Student: The target is the type IV secretion protein Rhs from Psychrobacillus.

Target sequence: MNKLKNAIQNNTFNVDELSEIRKEMADLGITKVYDEALIKIDFGKYLRGLMGDPPSAMINPHAHHILFKKGLGQKQQELVREGQEILRRYGVDPIIGVENLVWAPNAVTGQHSLDALKEVVARLRAIEAIDGDFDDIVETLNDLGDIASTR

Starting minibinder: MVTLEDVRRAYEEFERSGSSETMRATAAALARYQDQAEAAGTPFDEDLDPIASDFVFQLFRRLR

In silico complex, binder last:
């Protein structure tokens, strides 16, 4: 039984507690190990606890990371890493932060494509280039999340 | 080269002793093992997951 996964996906820890824990993981040099453990949780269960059930009309819903939690292959992984670094600089945890999570139907064409990933990263870069703030990041994530949930 | 058995052994020492020294040794072993896996292009080892998860969970409890 994986006690860590159960504790997180059942919302045993609030966002502030998870942020402090990650700082300690960084002090110990194991944030990569920590993040790899986190990407394996049941995000559907996690998101239900934080935001309630998905829209009842949504077909085959899943908890979708607006910026992907992990890339397939070197090119995607480089873009994912860059996007995640931007999100963390702005105070959004890219794996467990609800700002980067949305309910989406599972069969949406292009939802997990390289082109979708490039668009997300390009929008995050644009906000950073104009010295934007947390509210700008959240607004663009909301826009991108609306696209992902309907396309 | 750090092996999965090295990581397991370090974690068992931490589990037994609870000391800061063994905690740091376990963290170092985990970090080195993960770095080796990334450099080799190998996927995250399923056998590592229980050890890493248990260790991180124990740290959660200690930090609260």
């Amino acid at each position: 039984m994986n006690k860590l996964k159960n504790a997180i996906q059942n919302n045993t820890f609030n966002v502030d507690e998870l942020s402090e824990i990650r700082k300690e993981m960084a002090d110990l040099g194991i944030t990569k190990v920590y993040d790899e453990a986190l990407i394996k949780i049941d995000f559907g269960k996690y998101l239900r606890g934080l935001m309630g059930d998905p829209p009842s009309a949504m077909i085959n819903p899943h908890a979708h990371h607006i910026l992907f939690k992990k890339g397939l292959g070197q090119k995607q992984q480089e873009l994912v890493r860059e996007g995640q670094e931007i999100l963390r600089r702005y105070g959004v945890d890219p794996i467990i932060g609800v700002e980067n999570l949305v309910w989406a139907p599972n069969a949406v064409t292009g939802q997990h494509s390289l082109d979708a990933l490039k668009e997300v990263v390009a929008r995050l870069r644009a906000i950073e280039a104009i010295d934007g703030d947390f509210d700008d990041i959240v607004e663009t994530l909301n826009d991108l999340g609306d696209i992902a949930s309907t396309r | 080269m750090v092996t999965l058995e090295d990581v397991r052994r370090a974690y068992e020492e931490f589990e037994r002793s609870g000391s800061s020294e063994t905690m740091r040794a376990t963290a170092a072993a985990l970090a080195r093992y993960q770095d080796q896996a990334e450099a080799a292009g190998t996927p995250f080892d399923e056998d590592l997951d229980p050890i890493a998860s248990d260790f991180v969970f124990q740290l959660f409890r200690r930090l609260r």

Tutor: The structures and binding effects we discuss may be plausible, but all are computed rather than measured.

Student: Would the binder mutation R32->E likely compromise its hold on the target?

Tutor: Unlikely; the predicted hold stays about the same. Position 32, in helix 2, makes no steady target contact with either charge. The binder's D35 loses its salt bridge to target K32 at little apparent cost. The starting design remains the parent, the best so far on which each round builds.

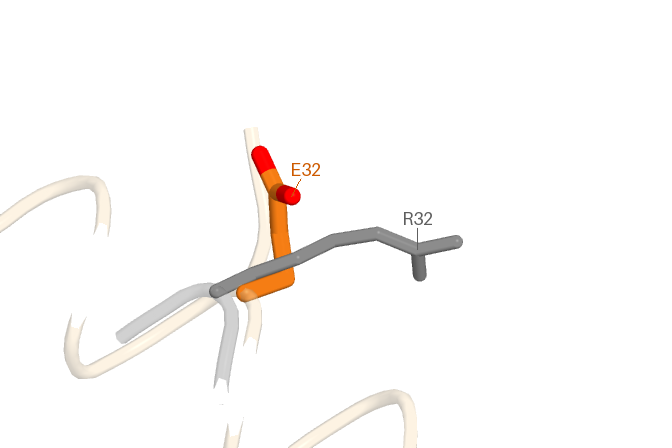
R32->E has no target residue near enough to draw; close-ups show the old side chain in gray, the new in orange and target residues in blue. These views use one predicted model apiece and draw its polar contacts as dashes; the discussion ignores those that don't recur across predictions.

Student: Tighter or looser binding after F57->V?

Tutor: Looser, by prediction, so the parent stays. Both residues touch target K3 and L4 from helix 3, but the smaller valine may cover them less well, and its branched shape suits helices poorly. Elsewhere, binder S53 and L63 gain contacts, while binder L30 leaves target V33.

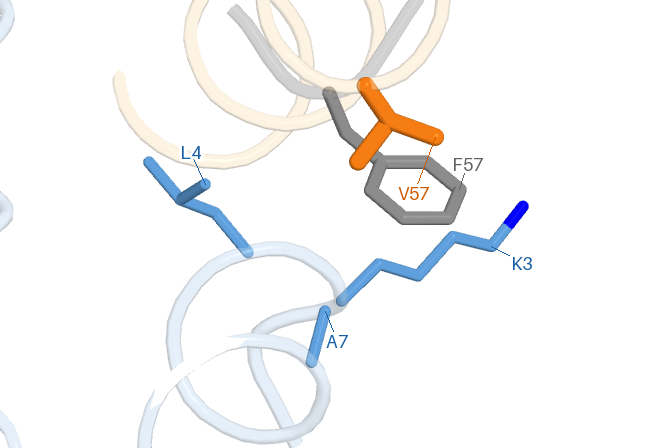
F57->V beside target K3, L4 and A7.

Student: Predict the direction in which A27->V shifts affinity.

Tutor: Downward; modelled affinity drops, and alanine stays. Valine still meets target L28 from helix 2, but nearby contacts rearrange: binder Q34 gains hydrogen bonds to the target backbone, while binder D35 loses its salt bridge. The extra bulk may disturb how this helix sits.

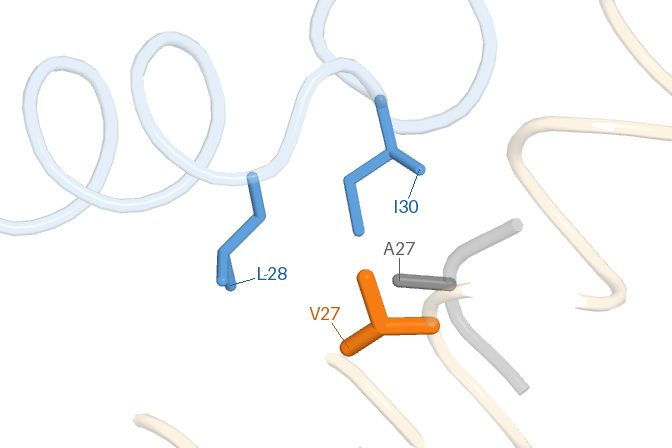
A27->V beside target L28 and I30.

Student: In which direction does F60->E push binding?

Tutor: Downward in the prediction, and the mutation is dropped. The parent's F60, in helix 3, nestles among target L4, I8, F13, L18, I21 and Y34. The variant cannot be placed reliably, so its contacts are unknown, but burying a charge among those hydrophobic residues would presumably be costly.

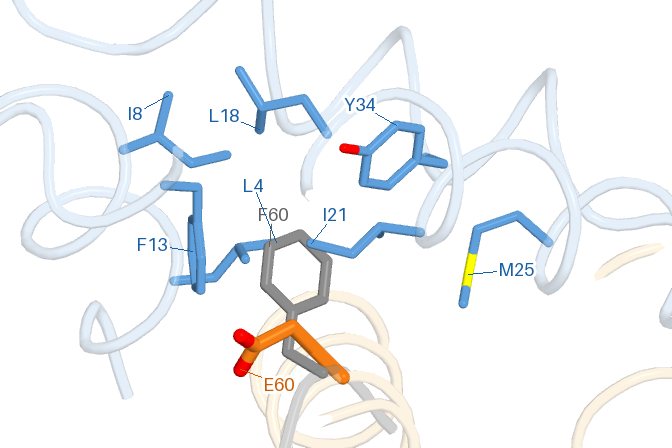
F60->E with target L4, I8, F13, L18, I21, M25 and Y34.

Student: Is F57->E favourable or unfavourable for binding?

Tutor: Unfavourable, as computed, so phenylalanine stays. Glutamate still touches target K3 and L4 but forms no salt bridge with the lysine, and it probably makes a poorer partner for the leucine. Binder Q34 and F44 also lose touch with target V33 and K40, respectively.

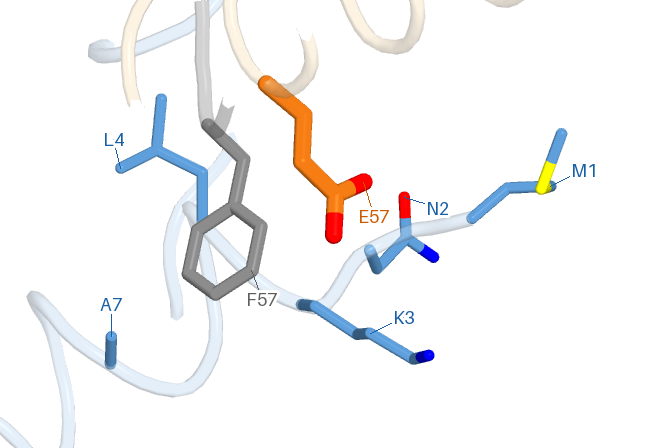
F57->E near target N2, K3, L4 and A7.

Student: Can the F60->L variant out-bind the parent?

Tutor: Yes, it is predicted to, and it becomes the new parent. Leucine rests against target F13, L18 and I21, a narrower set than phenylalanine reaches, and binder L30 and D35 lose contacts too. Those losses don't explain the gain; perhaps leucine fits this hydrophobic patch with less strain.

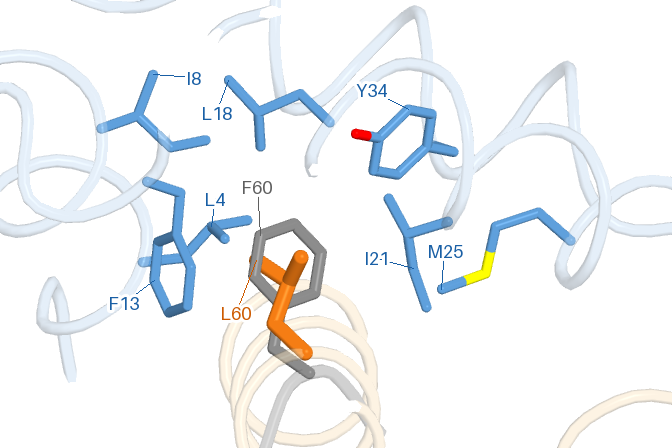
F60->L among target residues including L4, F13, L18 and I21.

Student: With L60 in place, would F57->L likely weaken the hold?

Tutor: Unlikely; the modelled hold is much the same, and the parent stands. Leucine keeps target K3 and L4 and exchanges target A7 for F13. A sizeable hydrophobic side chain seems sufficient here, even without a ring.

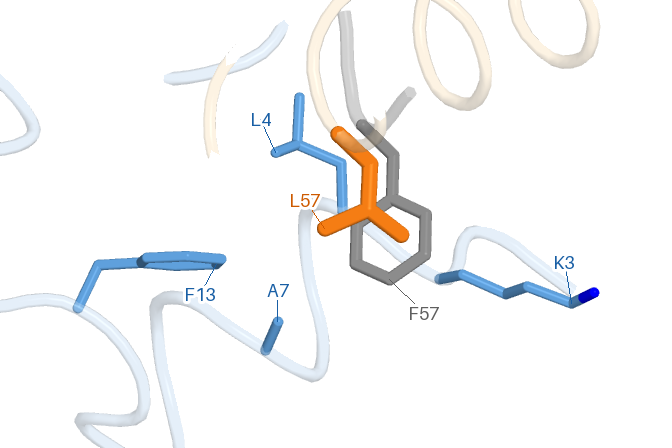
F57->L beside target K3, L4, A7 and F13.

Student: Tighter or looser after F44->M?

Tutor: Neither, really, in the prediction, so it isn't kept. The binder's F44 lies in a loop and leans on target E36 and K40, whereas methionine finds no lasting partner. That suggests these loop contacts contribute little.

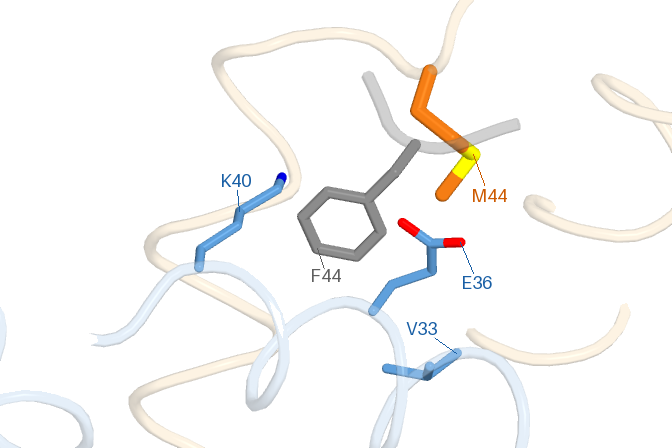
F44->M with target V33, E36 and K40.

Student: Which way should A27->K shift affinity?

Tutor: Sharply downward, by prediction, and the parent stays. Alanine sits against target L28 and I30. Lysine keeps L28 and forms a salt bridge with target E24, but the whole binder shifts. Despite some new contacts, its E38, S53 and F55 lose interactions with target K32, L4 and I30, respectively. The new charge pair apparently cannot repay the cost of fitting a long side chain here.

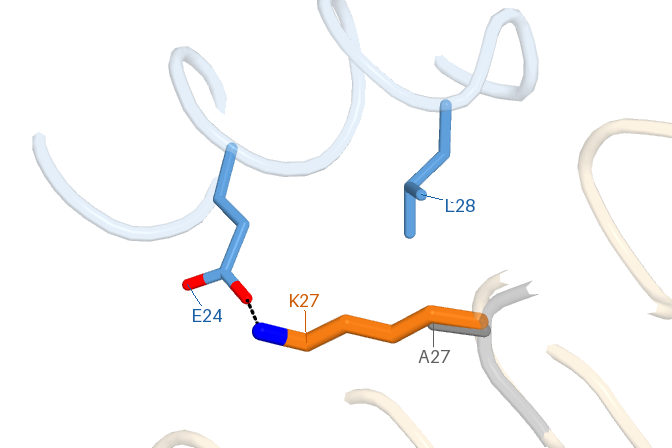
A27->K near target E24 and L28, with the old binder laid onto the new pose.

Student: Where does R64->H push binding?

Tutor: Nowhere much; computed binding stays put, and arginine remains. At the binder's tail, R64 hydrogen-bonds to the backbone of target T12, touches F13 and pairs with E17. Histidine only grazes target E17 and I21, so the arginine's interactions look dispensable, perhaps because water competes for polar partners at a chain end.

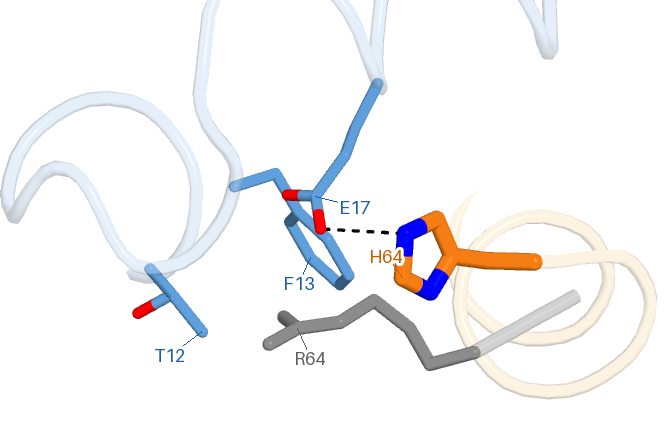
R64->H beside target T12, F13 and E17.

Student: State whether F44->H is favourable or unfavourable.

Tutor: Neither; it is predicted to be neutral and isn't carried forward. Histidine retains target K40 and gives up E36, again suggesting a tolerant loop position.

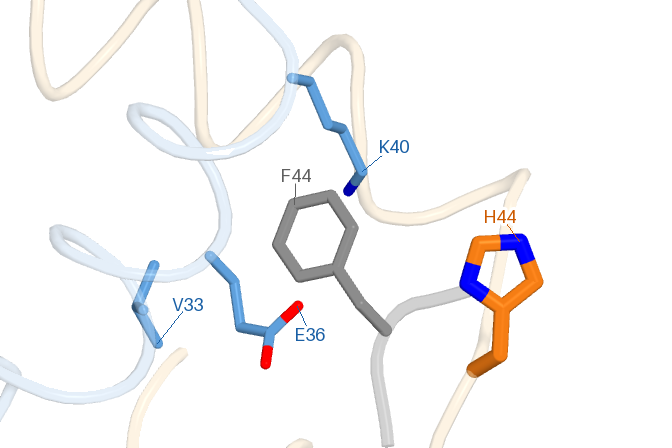
F44->H with target V33, E36 and K40.

Student: Can the F57->Y variant out-bind the parent?

Tutor: No, the two roughly tie in the prediction, so the parent stays. Tyrosine loses target A7 but still lies against K3 and L4. Its ring probably does the same job, with no evident benefit from the hydroxyl.

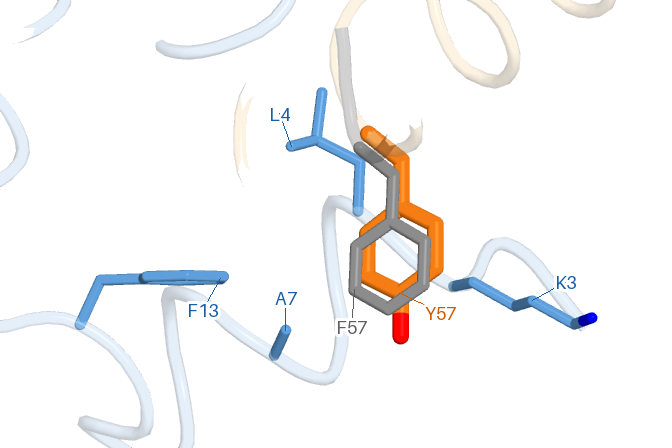
F57->Y beside target K3, L4, A7 and F13.

Student: Would F57->E likely compromise the hold now that the parent carries L60?

Tutor: Yes, the expected loss is large, and the mutation is discarded. Glutamate keeps only target K3, losing L4 and A7, while binder R61 ends up near the similarly positive K3. Lost hydrophobic contact and charge repulsion may both contribute.

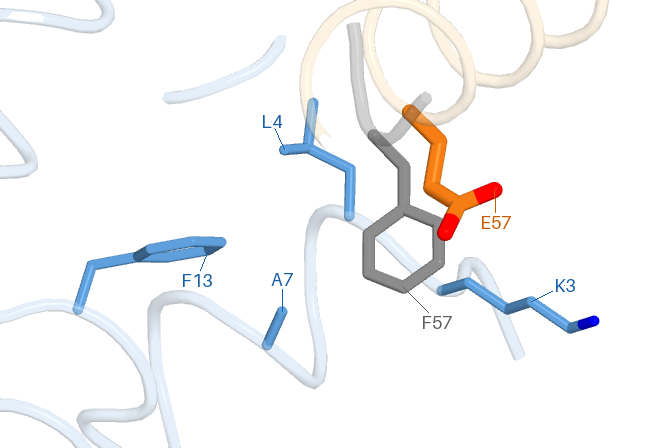
F57->E with target K3, L4, A7 and F13.

Student: Tighter or looser binding after L59->F?

Tutor: Much tighter, as modelled, and this becomes the parent. From helix 3, leucine reaches only target M25, whereas phenylalanine spreads across I21, E24, M25 and L28. The broad ring plausibly covers a largely hydrophobic stretch of target helix that leucine leaves open. Binder L30, L60 and L63 also pick up target I30, L4 and F13, respectively, though L63 leaves E24.

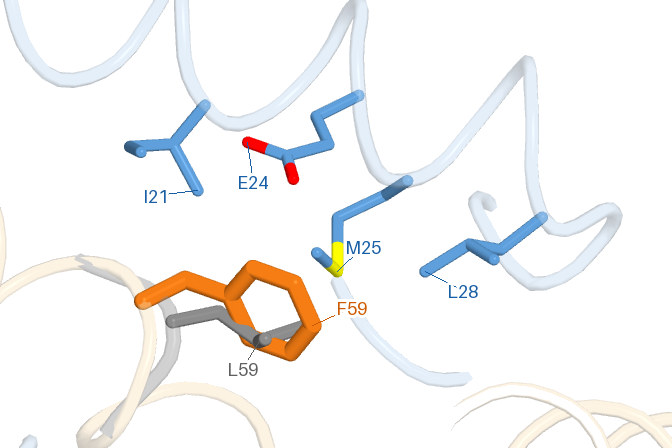
L59->F beside target I21, E24, M25 and L28.

Student: Predict how L63->M shifts affinity in the parent with F59 and L60.

Tutor: Downward; affinity is expected to drop, so leucine stays. Near the end of helix 3, L63 touches target F13, E17 and I21. Methionine keeps the latter two but misses F13, and its flexible chain may cost more to hold in place.

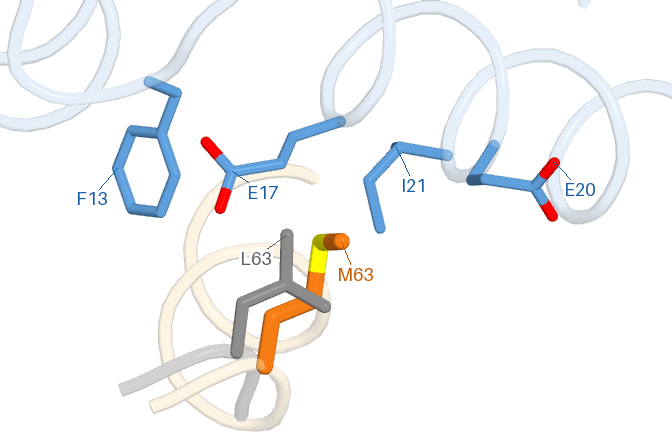
L63->M near target F13, E17, E20 and I21.

Student: In which direction does A27->Q push binding?

Tutor: Steeply downward in the prediction, leaving the parent unchanged. Glutamine touches target L28 and hydrogen-bonds to its backbone, but loses I30. Binder Q34 also gains hydrogen bonds, to the backbone of target G29 and K32. As with valine, crowding seems to outweigh the added bonds.

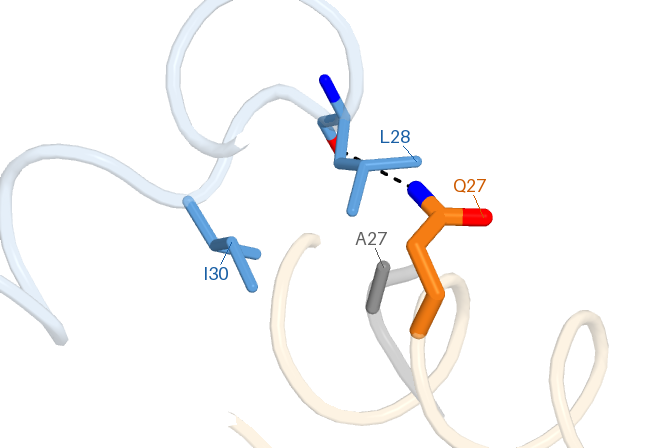
A27->Q beside target L28 and I30.

Student: Is F44->Y favourable or unfavourable?

Tutor: Neither; the computed effect is about neutral, and phenylalanine stays. In this parent F44 touches only target E36. Tyrosine adds K40, but gaining contact at this loop seems to matter as little as losing it.

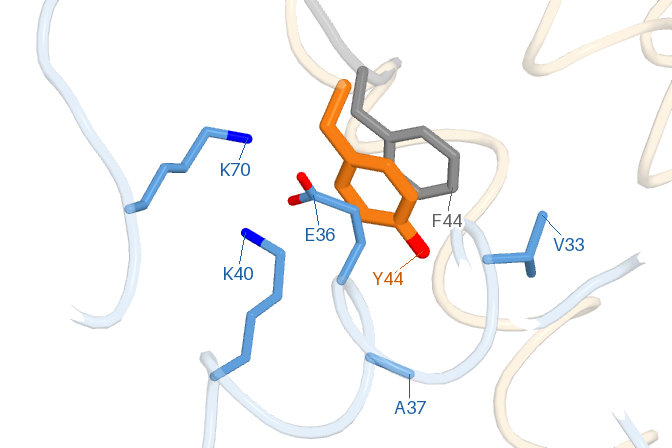
F44->Y with target V33, E36, A37, K40 and K70.

Student: Can the A27->I variant out-bind the parent?

Tutor: No, it is predicted to fall far short and is dropped. Isoleucine meets target L28, but both it and binder F55 lose target I30. Since hydrophobic, polar and charged replacements all fare worse than alanine, size is the likeliest problem.

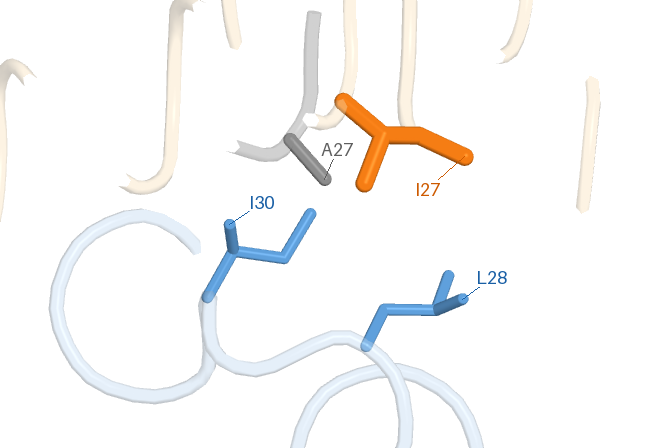
A27->I beside target L28 and I30.

Student: Would V56->I likely compromise the binder's hold?

Tutor: Unlikely; the modelled hold tightens, and the mutation is kept. Both residues touch target L4 and Y34 from helix 3, so the contacts alone don't explain the gain. Isoleucine's extra carbon may fill that hydrophobic space more snugly.

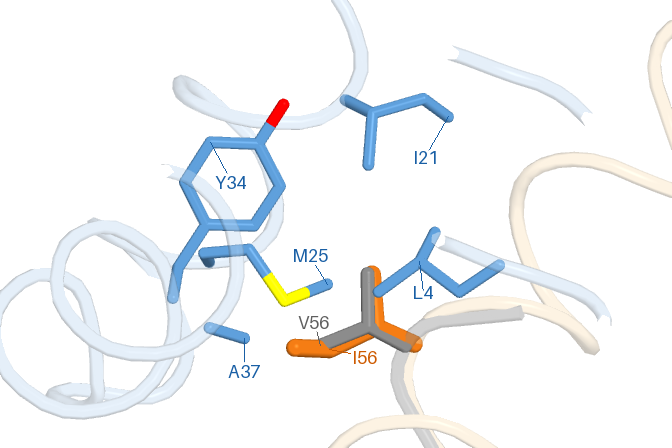
V56->I among target L4, I21, M25, Y34 and A37.

Student: Which design comes out best overall?

Tutor: The one carrying V56->I/L59->F/F60->L. It is predicted to bind far better than the start, with a confidently modelled interface.

Final sequence: MVTLEDVRRAYEEFERSGSSETMRATAAALARYQDQAEAAGTPFDEDLDPIASDFIFQFLRRLR

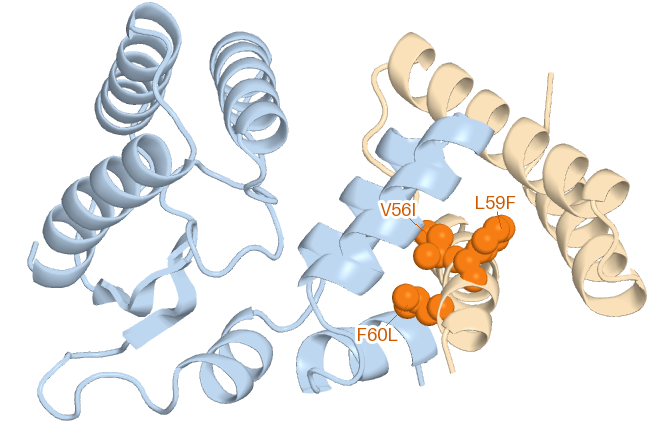
The whole final complex, with the target pale blue, the binder pale orange and the side chains changed by V56->I/L59->F/F60->L as orange spheres.

Student: What does this target want from a binder?

Tutor: The predictions favour a closely fitted hydrophobic face on helix 3. That means isoleucine at 56 against target L4 and Y34, phenylalanine at 59 across target I21, M25 and L28, and leucines at 60 and 63 around target F13 and I21. Fit seems to matter more than bulk, since 56 and 59 benefit from growing while 60 benefits from a smaller hydrophobic residue. Position 57, against target K3 and L4, does comparably with phenylalanine, leucine or tyrosine. On helix 2, position 27 is best kept as small as alanine beside target L28 and I30.

Around this core, binder E38, D49, R62 and R64 form modelled salt bridges with target K32, K5, E24 and E17, respectively, though no round shows any to be essential. Binder positions 32, 44 and 64 tolerate the replacements tried. The predictions argue against glutamate at 57 or 60, valine at 57, methionine at 63 and larger residues at 27, even ones that bring a new hydrogen bond or salt bridge.